Changing a minibinder against a DUF982 protein

The target is a DUF982 domain-containing protein from Rhizobiaceae.

Target sequence: MSKWKTPVELTLDSTNHQTVHGPYAAAMLLMISWPTQNGKERERAERMCLKAVNERIDAADAREAFLSAIEEAGLTLESRGTDPLAA

Starting binder sequence: PRGLSLAERKRRFRRIAKEMAGSYIASKQAAGANLTAEDVRRKREQLDRHIAEIQADPELFEEMDEILD

Computed backbone of the complex, before any changes:
């Protein structure tokens, strides 16, 4: 249960396109490849994604936190984003 | 408690974080990512700085350490 039904597609810098399939990959991007420092949404997303990896929370809640961190960093989403019909 | 000092918990947290990042980077390389040695070094440096920021904030460190425990 460590995967998202709808992956998150984003561009990190210029040509660095990433397809993120779950909270583990999201946590790694936040920790080792993130373009901003000291962001509140970045920190929250790290905690939420790691909690989801440990199955302590719903992976969908971690996905929402990751999207907020992307918005905070000003990064470009490439996909359709959230698909509520897949619920 | 469990017998781990604060210093021991900080070392364990750093070790776990570095192992996760190392496994992730290796996985991306095996999948064909074009990561140079310089790219890997920069990612590890970012991790080192980020770990230091976490460990310098006692409340944040306790939350993150508990999550990775």
């Amino acid at each position: 249960m460590s995967k998202w039904k709808t992956p998150v597609e984003l561009t990190l810098d210029s040509t660095n396109h990433q397809t993120v399939h779950g909270p583990y990959a999201a946590a790694m991007l936040l920790m080792i490849s993130w373009p901003t420092q000291n962001g509140k949404e970045r920190e929250r997303a790290e905690r939420m994604c790691l909690k989801a990896v440990n199955e302590r929370i719903d992976a969908a809640d971690a996905r929402e936190a990751f999207l907020s961190a992307i918005e905070e960093a000003g990064l470009t989403l490439e996909s359709r984003g959230t698909d509520p019909l897949a619920a | 408690p469990r017998g781990l000092s604060l210093a021991e918990r900080k070392r364990r947290f750093r070790r776990i974080a570095k192992e996760m990042a190392g496994s992730y980077i290796a996985s991306k390389q095996a999948a064909g990512a074009n990561l140079t040695a310089e790219d890997v070094r920069r990612k590890r440096e970012q991790l080192d700085r980020h770990i230091a920021e976490i460990q310098a904030d006692p409340e944040l460190f306790e939350e993150m350490d508990e999550i990775l425990d």

Every structure here is computed, and every verdict on binding is a prediction drawn from the modelled interface, with nothing measured.

1. We begin with Lys28Gln + Ala33Gln in the binder, and predicted binding stays about the same. Position 28, in the first helix, only grazes target Gln18 with either side chain, and the new loop glutamine at 33 just brushes target Asn16 and Gln18. Elsewhere, binder Leu60 gains packing against target Arg47, while some contacts with target Tyr24 go. The starting design remains the incumbent, the best so far and the parent of the next mutant.

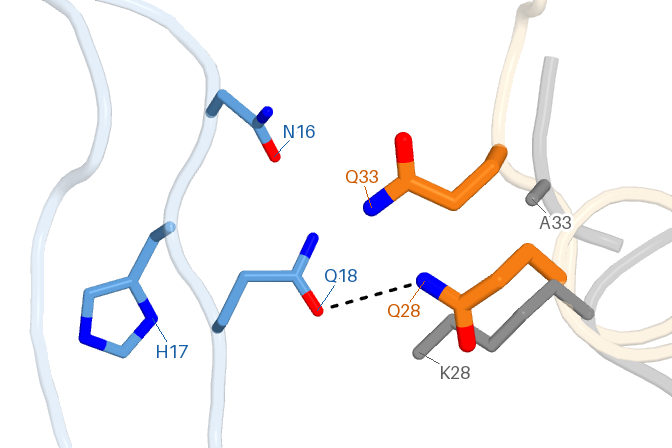
Lys28Gln + Ala33Gln near target Asn16, His17 and Gln18, with old side chains gray, new ones orange and target residues blue. Here and below, any dashes link polar atoms that lie close in one sampled model; some don't hold up in repeat predictions, and the text doesn't count them.

2. Gln46Lys, in the binder's second helix, brings a predicted gain. The glutamine lies against target Ile32 and Ser33 and hydrogen-bonds to the backbone of target Ser33 and Trp34. Lysine, whose amino group can also donate to a backbone carbonyl, keeps the contacts with target Ile32 and Trp34 but lets go of Ser33. That thinner set of contacts does not explain the gain. This mutant becomes the incumbent.

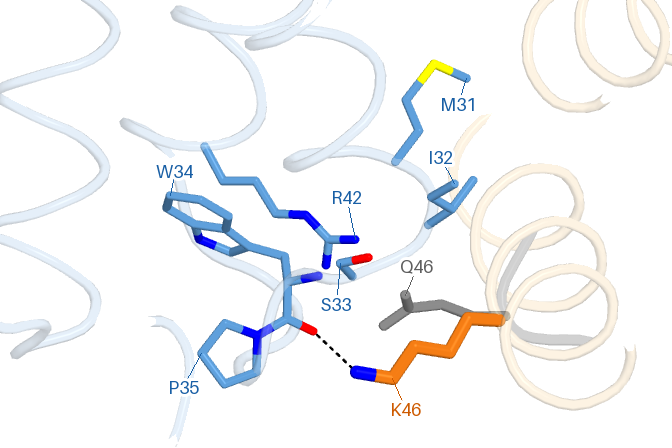
Gln46Lys beside target Ile32, Ser33 and Trp34.

3. With His50Arg, a turn further along that helix, the modelled interaction gets much weaker. Histidine rests on target Met31 and Glu46 and hydrogen-bonds to the glutamate. Arginine makes a salt bridge there instead, but leaves target Met31 and brings its positive charge close to target Arg42. The binder also loses contacts with target Tyr24 and Arg47. The lost packing may matter more than the arginine itself, and the incumbent stands.

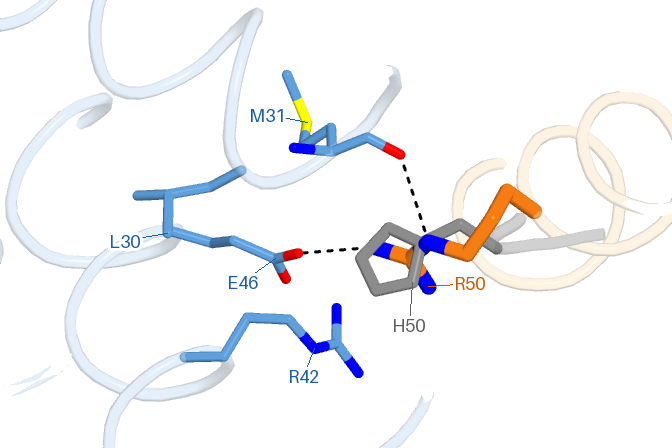
His50Arg among target Leu30, Met31, Arg42 and Glu46.

4. Ala31Ser leaves the prediction essentially unchanged. Neither side chain at this position in the binder's first helix makes lasting contact with the target, so the added hydroxyl apparently has no partner to find. We do not carry it forward.

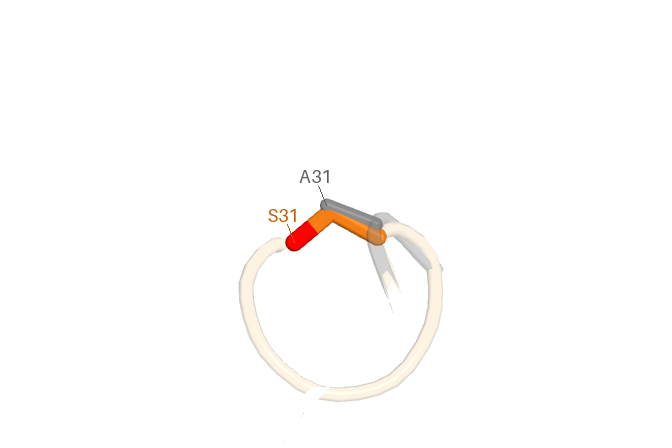
Ala31Ser, with no target residue near enough to be drawn.

5. Tyr24Gln + Ile67Tyr is predicted to destabilize the complex severely. In the incumbent, Tyr24 on the binder's first helix spreads across target Tyr24, Ala25, Met28 and Ile32, while Ile67 on its third helix nestles against target Arg47, Leu50 and Lys51. The mutant cannot be placed reliably on the target, so its contacts are unknown. Taking a ring off a nonpolar patch could hurt, as could crowding one into the isoleucine's place, and we cannot separate the two. Both changes are dropped.

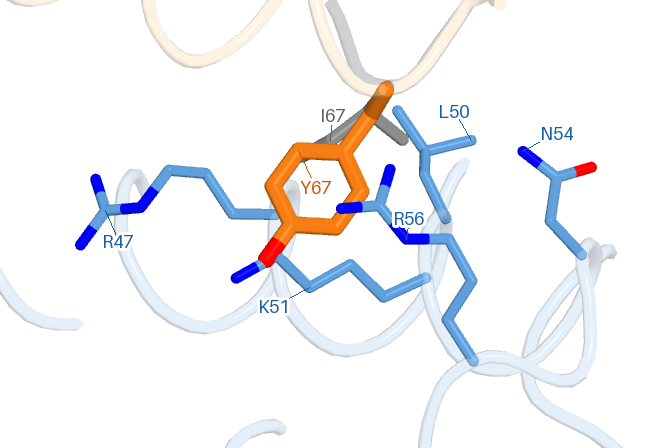
Ile67Tyr, laid onto the incumbent's pose, near target Arg47, Leu50, Lys51 and Asn54.

6. Ile25Thr gives a large predicted loss. This first-helix isoleucine meets target Ile32, whereas the smaller, more polar threonine finds no stable contact. A likely cost is poorer burial of that hydrophobic target side chain. The distant salt bridge from binder Glu66 to target Arg56 also disappears, so the damage may not be purely local. The incumbent keeps Ile25.

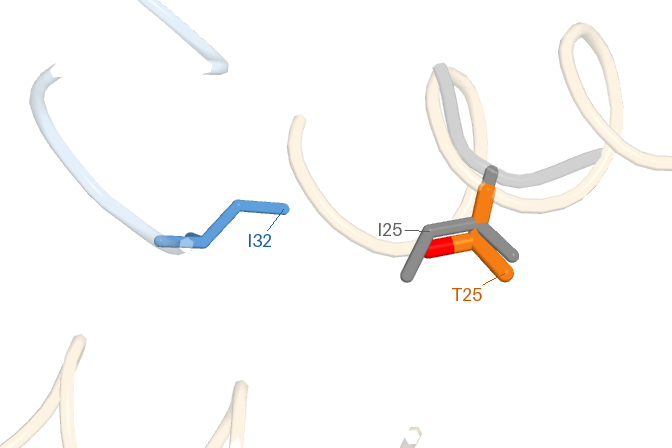
Ile25Thr next to target Ile32.

7. Glu53Arg reverses a charge in the second helix, and the modelled interaction becomes far weaker. The glutamate only skims target Gln37. The arginine reaches target Glu43 and forms a salt bridge with target Glu46, but also sits near the like charge of target Arg42. The whole binder shifts, gaining contacts with target Gln37, Lys51 and Asn54 while its first helix gives up some with target Tyr24 and Ala25. The new contacts seem a poor trade for the old seating, and the change is discarded.

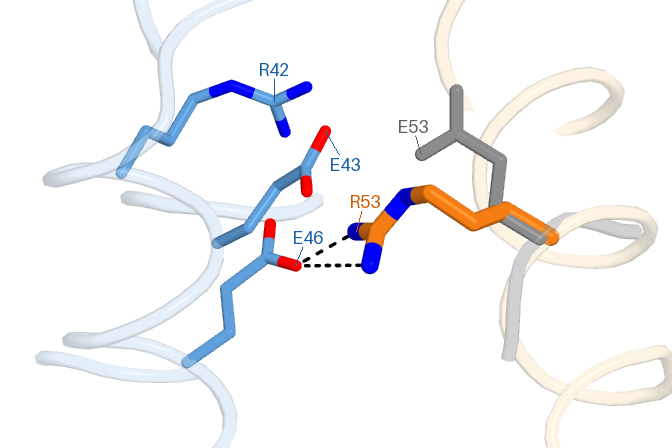
Glu53Arg near target Arg42, Glu43 and Glu46, with the old binder laid onto the new pose.

8. For His50Gln + Glu53Asn + Leu60Tyr, the predicted loss is large. Of the binder residues replaced, only His50 is well engaged, with target Met31 and Glu46; Glu53 and the third helix's Leu60 hardly reach the target. No dependable arrangement of the complex emerges, so there are no new contacts to read and no single change to blame. We stay with the incumbent.

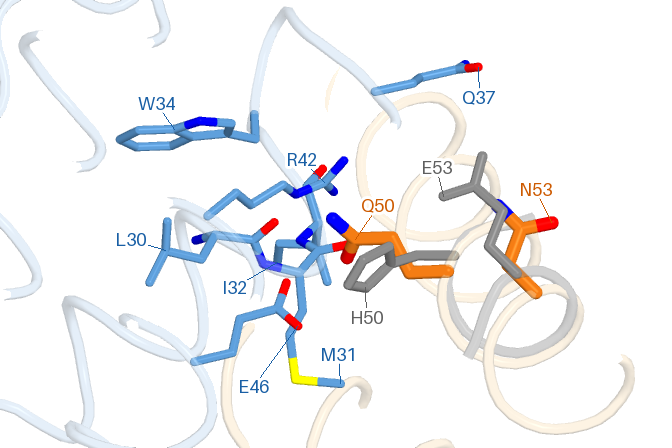
His50Gln + Glu53Asn, laid onto the incumbent's pose, near target Met31, Gln37, Arg42 and Glu46.

9. Lys28Gln + His50Arg is predicted to stabilize the complex. Binder Arg50 again trades histidine's hydrogen bond for a salt bridge with target Glu46, but now it holds on to target Met31 and leans against target Arg42 despite their like charges. Binder Met20 also reaches target Leu50. Compared with mutant 3, the only sequence difference is Gln28, which still just grazes target Gln18, so its own contacts do not explain the reversal. Arginine at 50 seems to depend on its context. Both changes enter the incumbent.

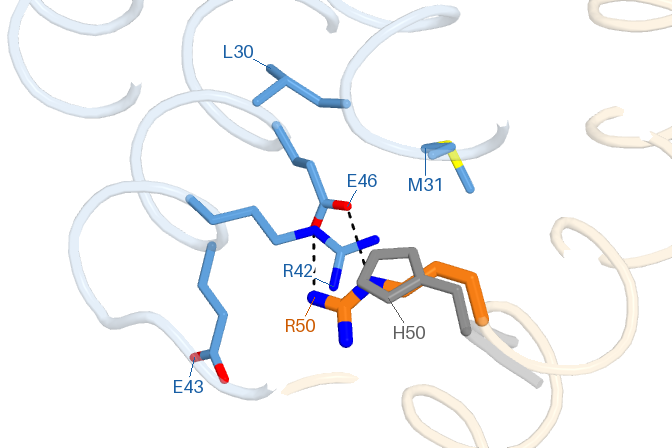
His50Arg with target Met31, Arg42, Glu43 and Glu46.

10. Ala33Gln + Lys43Met + Lys46Gln comes out about level in predicted binding. The binder's loop position 33 stays clear of the target. In the second helix, Met43 keeps lysine's packing against target Ile32 but loses the hydrogen bond to target Ser33, while the restored Gln46 regains its contacts with that serine. These differences may offset one another or may simply be small. None is adopted.

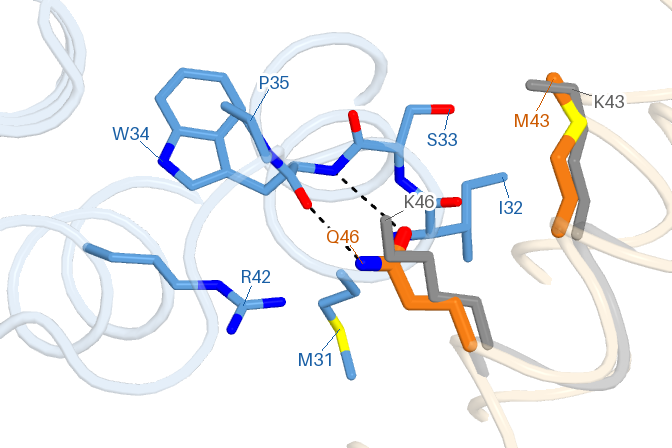
Lys43Met + Lys46Gln beside target Ile32, Ser33 and Trp34.

11. Lys43Met alone makes no appreciable difference to the modelled interaction. Again the hydrogen bond to target Ser33 goes and the contact with target Ile32 stays. This suggests that the useful part of the lysine is its hydrocarbon stem, which methionine can mimic. Read alongside mutant 10, it also suggests little preference between lysine and glutamine at binder position 46 in this background. The incumbent is unchanged.

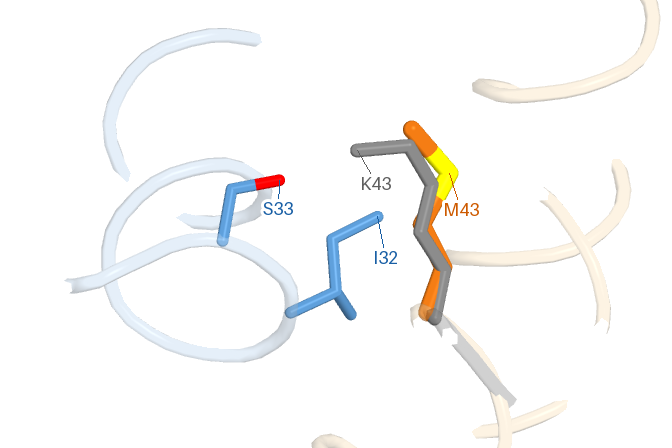
Lys43Met with target Ile32 and Ser33.

12. Leu60Ile + Ile67Phe, both in the third helix, produces a predicted loss. Either side chain at 60 touches target Glu43. Binder Phe67 retains target Leu50 and Lys51 and the backbone hydrogen bond to target Asn54, but loses target Arg47. Nearby, binder Met64 moves from target Leu50 to Glu46, and a backbone hydrogen bond to target Arg56 passes from binder Glu66 to Asp69. The ring may seat this helix less well, although neither change is tested alone. Neither is kept.

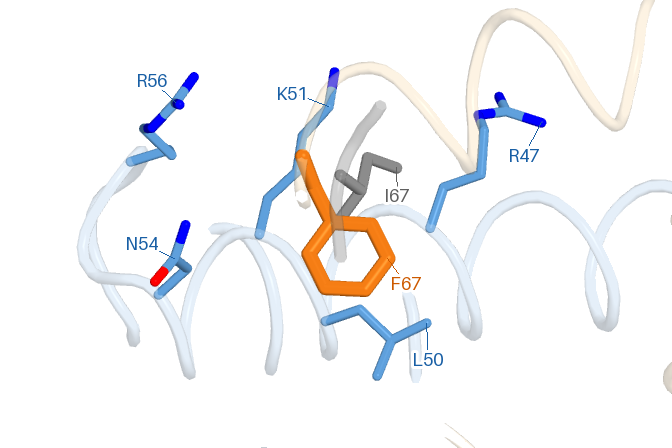
Ile67Phe among target Arg47, Leu50, Lys51, Asn54 and Arg56.

13. Pro1Met is neutral in the prediction. The binder's first residue lies in a loop and has no persistent contact with the target as either proline or methionine, which probably accounts for the indifference. Proline stays.

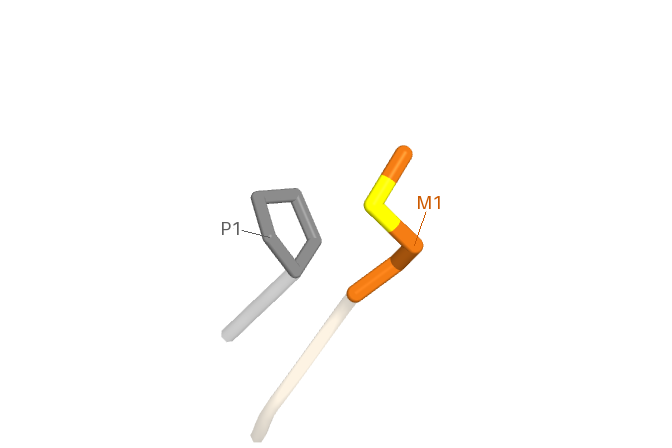
Pro1Met, with no target residue within drawing range.

14. Ala21Phe, in the first helix, weakens the modelled interaction. Alanine scarcely reaches target Met28 and Ile32, and phenylalanine does make fuller contact with the isoleucine. However, binder Lys43 loses its hydrogen bond to target Ser33, and binder Lys46 its bond to the backbone of target Trp34. Plausibly the ring acts as a wedge, holding its neighbours away from the target. The incumbent retains alanine.

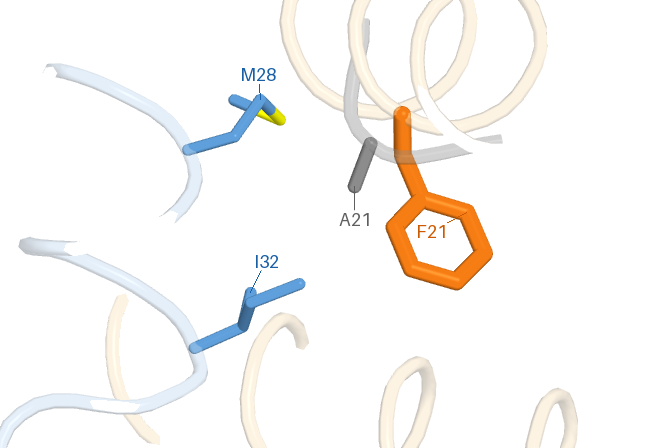
Ala21Phe near target Met28 and Ile32.

15. With Ala17Leu + Lys43Met + Lys46Gln, the modelled interaction gets stronger. Alanine at 17, in the first helix, has no regular partner, but leucine is long enough to reach target Met31, a good nonpolar match. Binder Met43 and Gln46 behave as in mutant 10, covering target Ile32 while the glutamine bonds to the backbone of target Ser33 and Trp34. Because that pair brings no gain there, alongside Ala33Gln, Leu17 is the likeliest source of this one, which comes even though binder Met64 leaves target Leu50. All three changes pass into the incumbent.

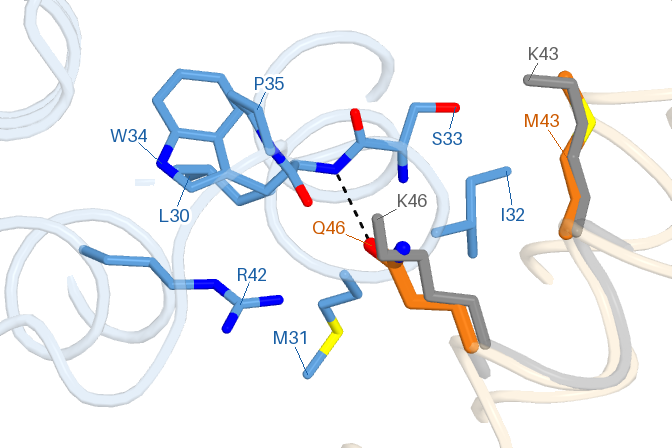
Lys43Met + Lys46Gln near target Met31, Ile32, Ser33 and Trp34.

16. Met64Gly + Glu66Asp is predicted to destabilize the complex greatly. In the third helix, methionine lies against target Arg47, which glycine can hardly touch, and glycine also tends to loosen helices. The shorter aspartate at 66 keeps the backbone hydrogen bond to target Arg56 but loses the salt bridge. Further off, binder Tyr24 parts from target Ile32, and binder Gln46 from target Ser33. Either change could contribute, and both are set aside.

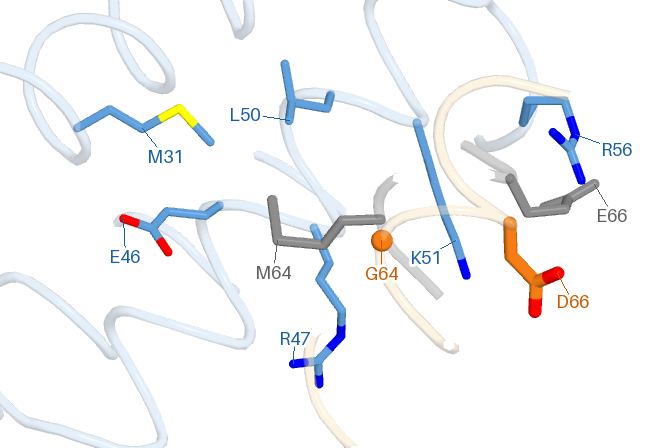
Met64Gly + Glu66Asp with target Arg47, Leu50, Lys51 and Arg56.

17. Glu66Asp + Ile67Thr + Asp69Tyr yields neither a predicted gain nor a loss. This time binder Asp66 keeps the salt bridge to target Arg56, which points toward glycine as the trouble in mutant 16. Threonine, branched like isoleucine, preserves position 67's contacts with target Arg47, Leu50, Lys51 and Asn54. The binder's terminal residue stays at the margin, with tyrosine only brushing target Asn54 and Arg56. The incumbent holds its place.

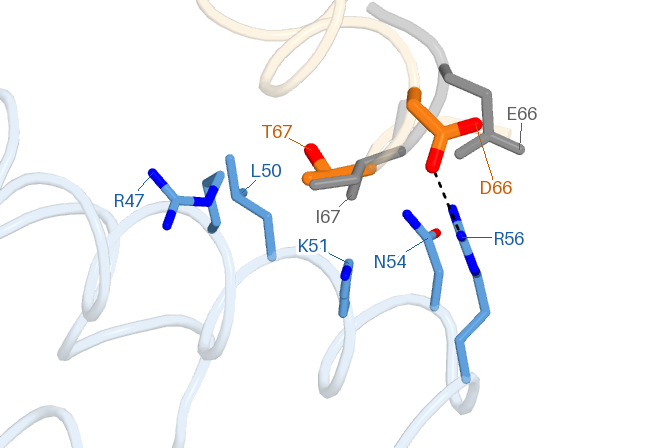
Glu66Asp + Ile67Thr beside target Arg47, Leu50, Lys51, Asn54 and Arg56.

18. Ile25Phe + Leu47Phe results in a predicted loss. Binder Ile25 touches target Ile32 only lightly in this incumbent, and phenylalanine meets it more fully. On the second helix, though, binder Leu47 spans target Met31 and Ile32, and its replacement keeps only the isoleucine. Uncovering the methionine, or crowding both rings around one side chain, may be the cost. We keep neither change.

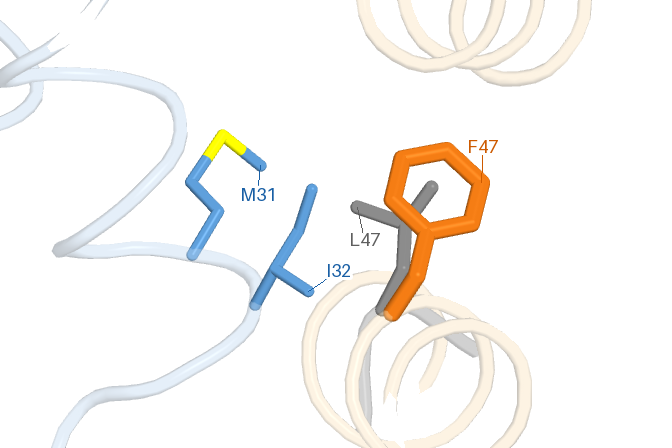
Leu47Phe next to target Met31 and Ile32.

19. Leu60Tyr + Met64Phe + Ile67Phe lines the third helix with rings, and the modelled interaction gets weaker. Binder Tyr60 adds hydrogen bonds to target Glu46 and the backbone of target Glu43, and binder Phe64 extends beyond target Arg47 to Glu46 and Leu50. But binder Phe67 loses target Arg47 and Lys51, while binder Tyr24 and Gln46 come away from target Ile32 and Ser33, respectively. Extra bulk on this helix may lever the others out of position, outweighing the local additions. The incumbent remains.

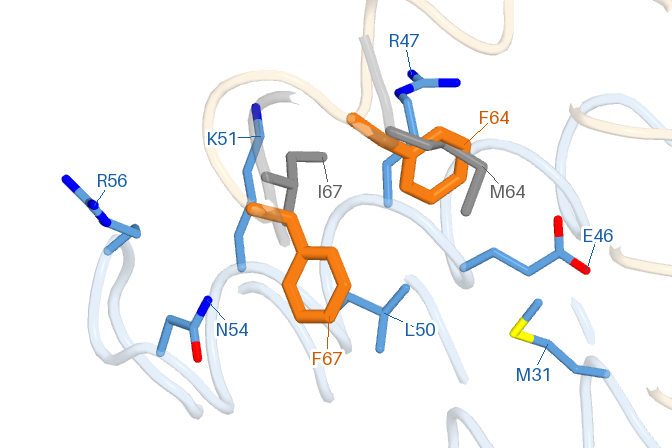
Met64Phe + Ile67Phe among target Glu46, Arg47, Leu50, Lys51 and Asn54.

The best design overall is mutant 15, which is predicted to bind far better than the start. It carries Ala17Leu + Lys28Gln + Lys43Met + His50Arg, with position 46 back at its original glutamine.

Final binder sequence: PRGLSLAERKRRFRRILKEMAGSYIASQQAAGANLTAEDVRRMREQLDRRIAEIQADPELFEEMDEILD

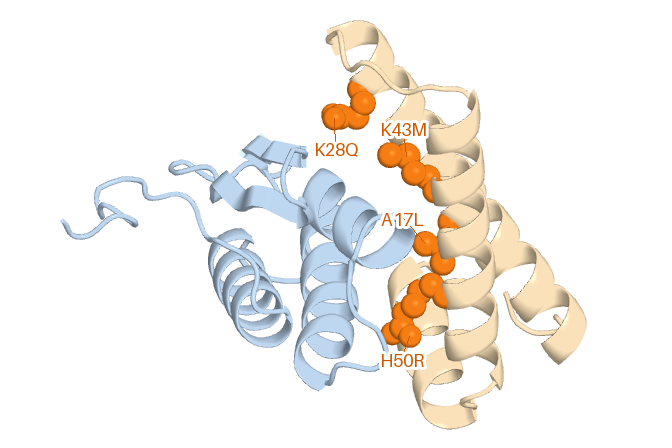
The final complex, with the target pale blue, the binder pale orange and side chains that differ from the start as orange spheres.

So what does this target want? The predictions favor nonpolar cover over target Tyr24, Ala25, Met28, Met31 and Ile32, supplied by the binder's aromatic Tyr24 and its aliphatic Leu17, Met20, Met43 and Leu47. Beside them, they favor a small residue at binder position 21 and isoleucine over threonine at 25. Binder position 46 suits a long hydrogen-bond donor that reaches the backbone of target Trp34. Position 50 suits a partner for target Glu46, with arginine favored here only in the company of binder Gln28.

On the binder's third helix, the predictions favor acidic residues at 63 and 66, facing target Arg47 and Arg56. They go with methionine at 64, a compact branched side chain at 67 and leucine at 68, lying along target Arg47, Leu50 and Lys51.

They disfavor arginine at binder position 53, phenylalanine at 21, and the combinations that remove the ring at 24, put glycine at 64, or add rings at 25, 47, 60, 64 or 67. In these models, a new contact seems to pay only when the rest of the interface stays largely in place.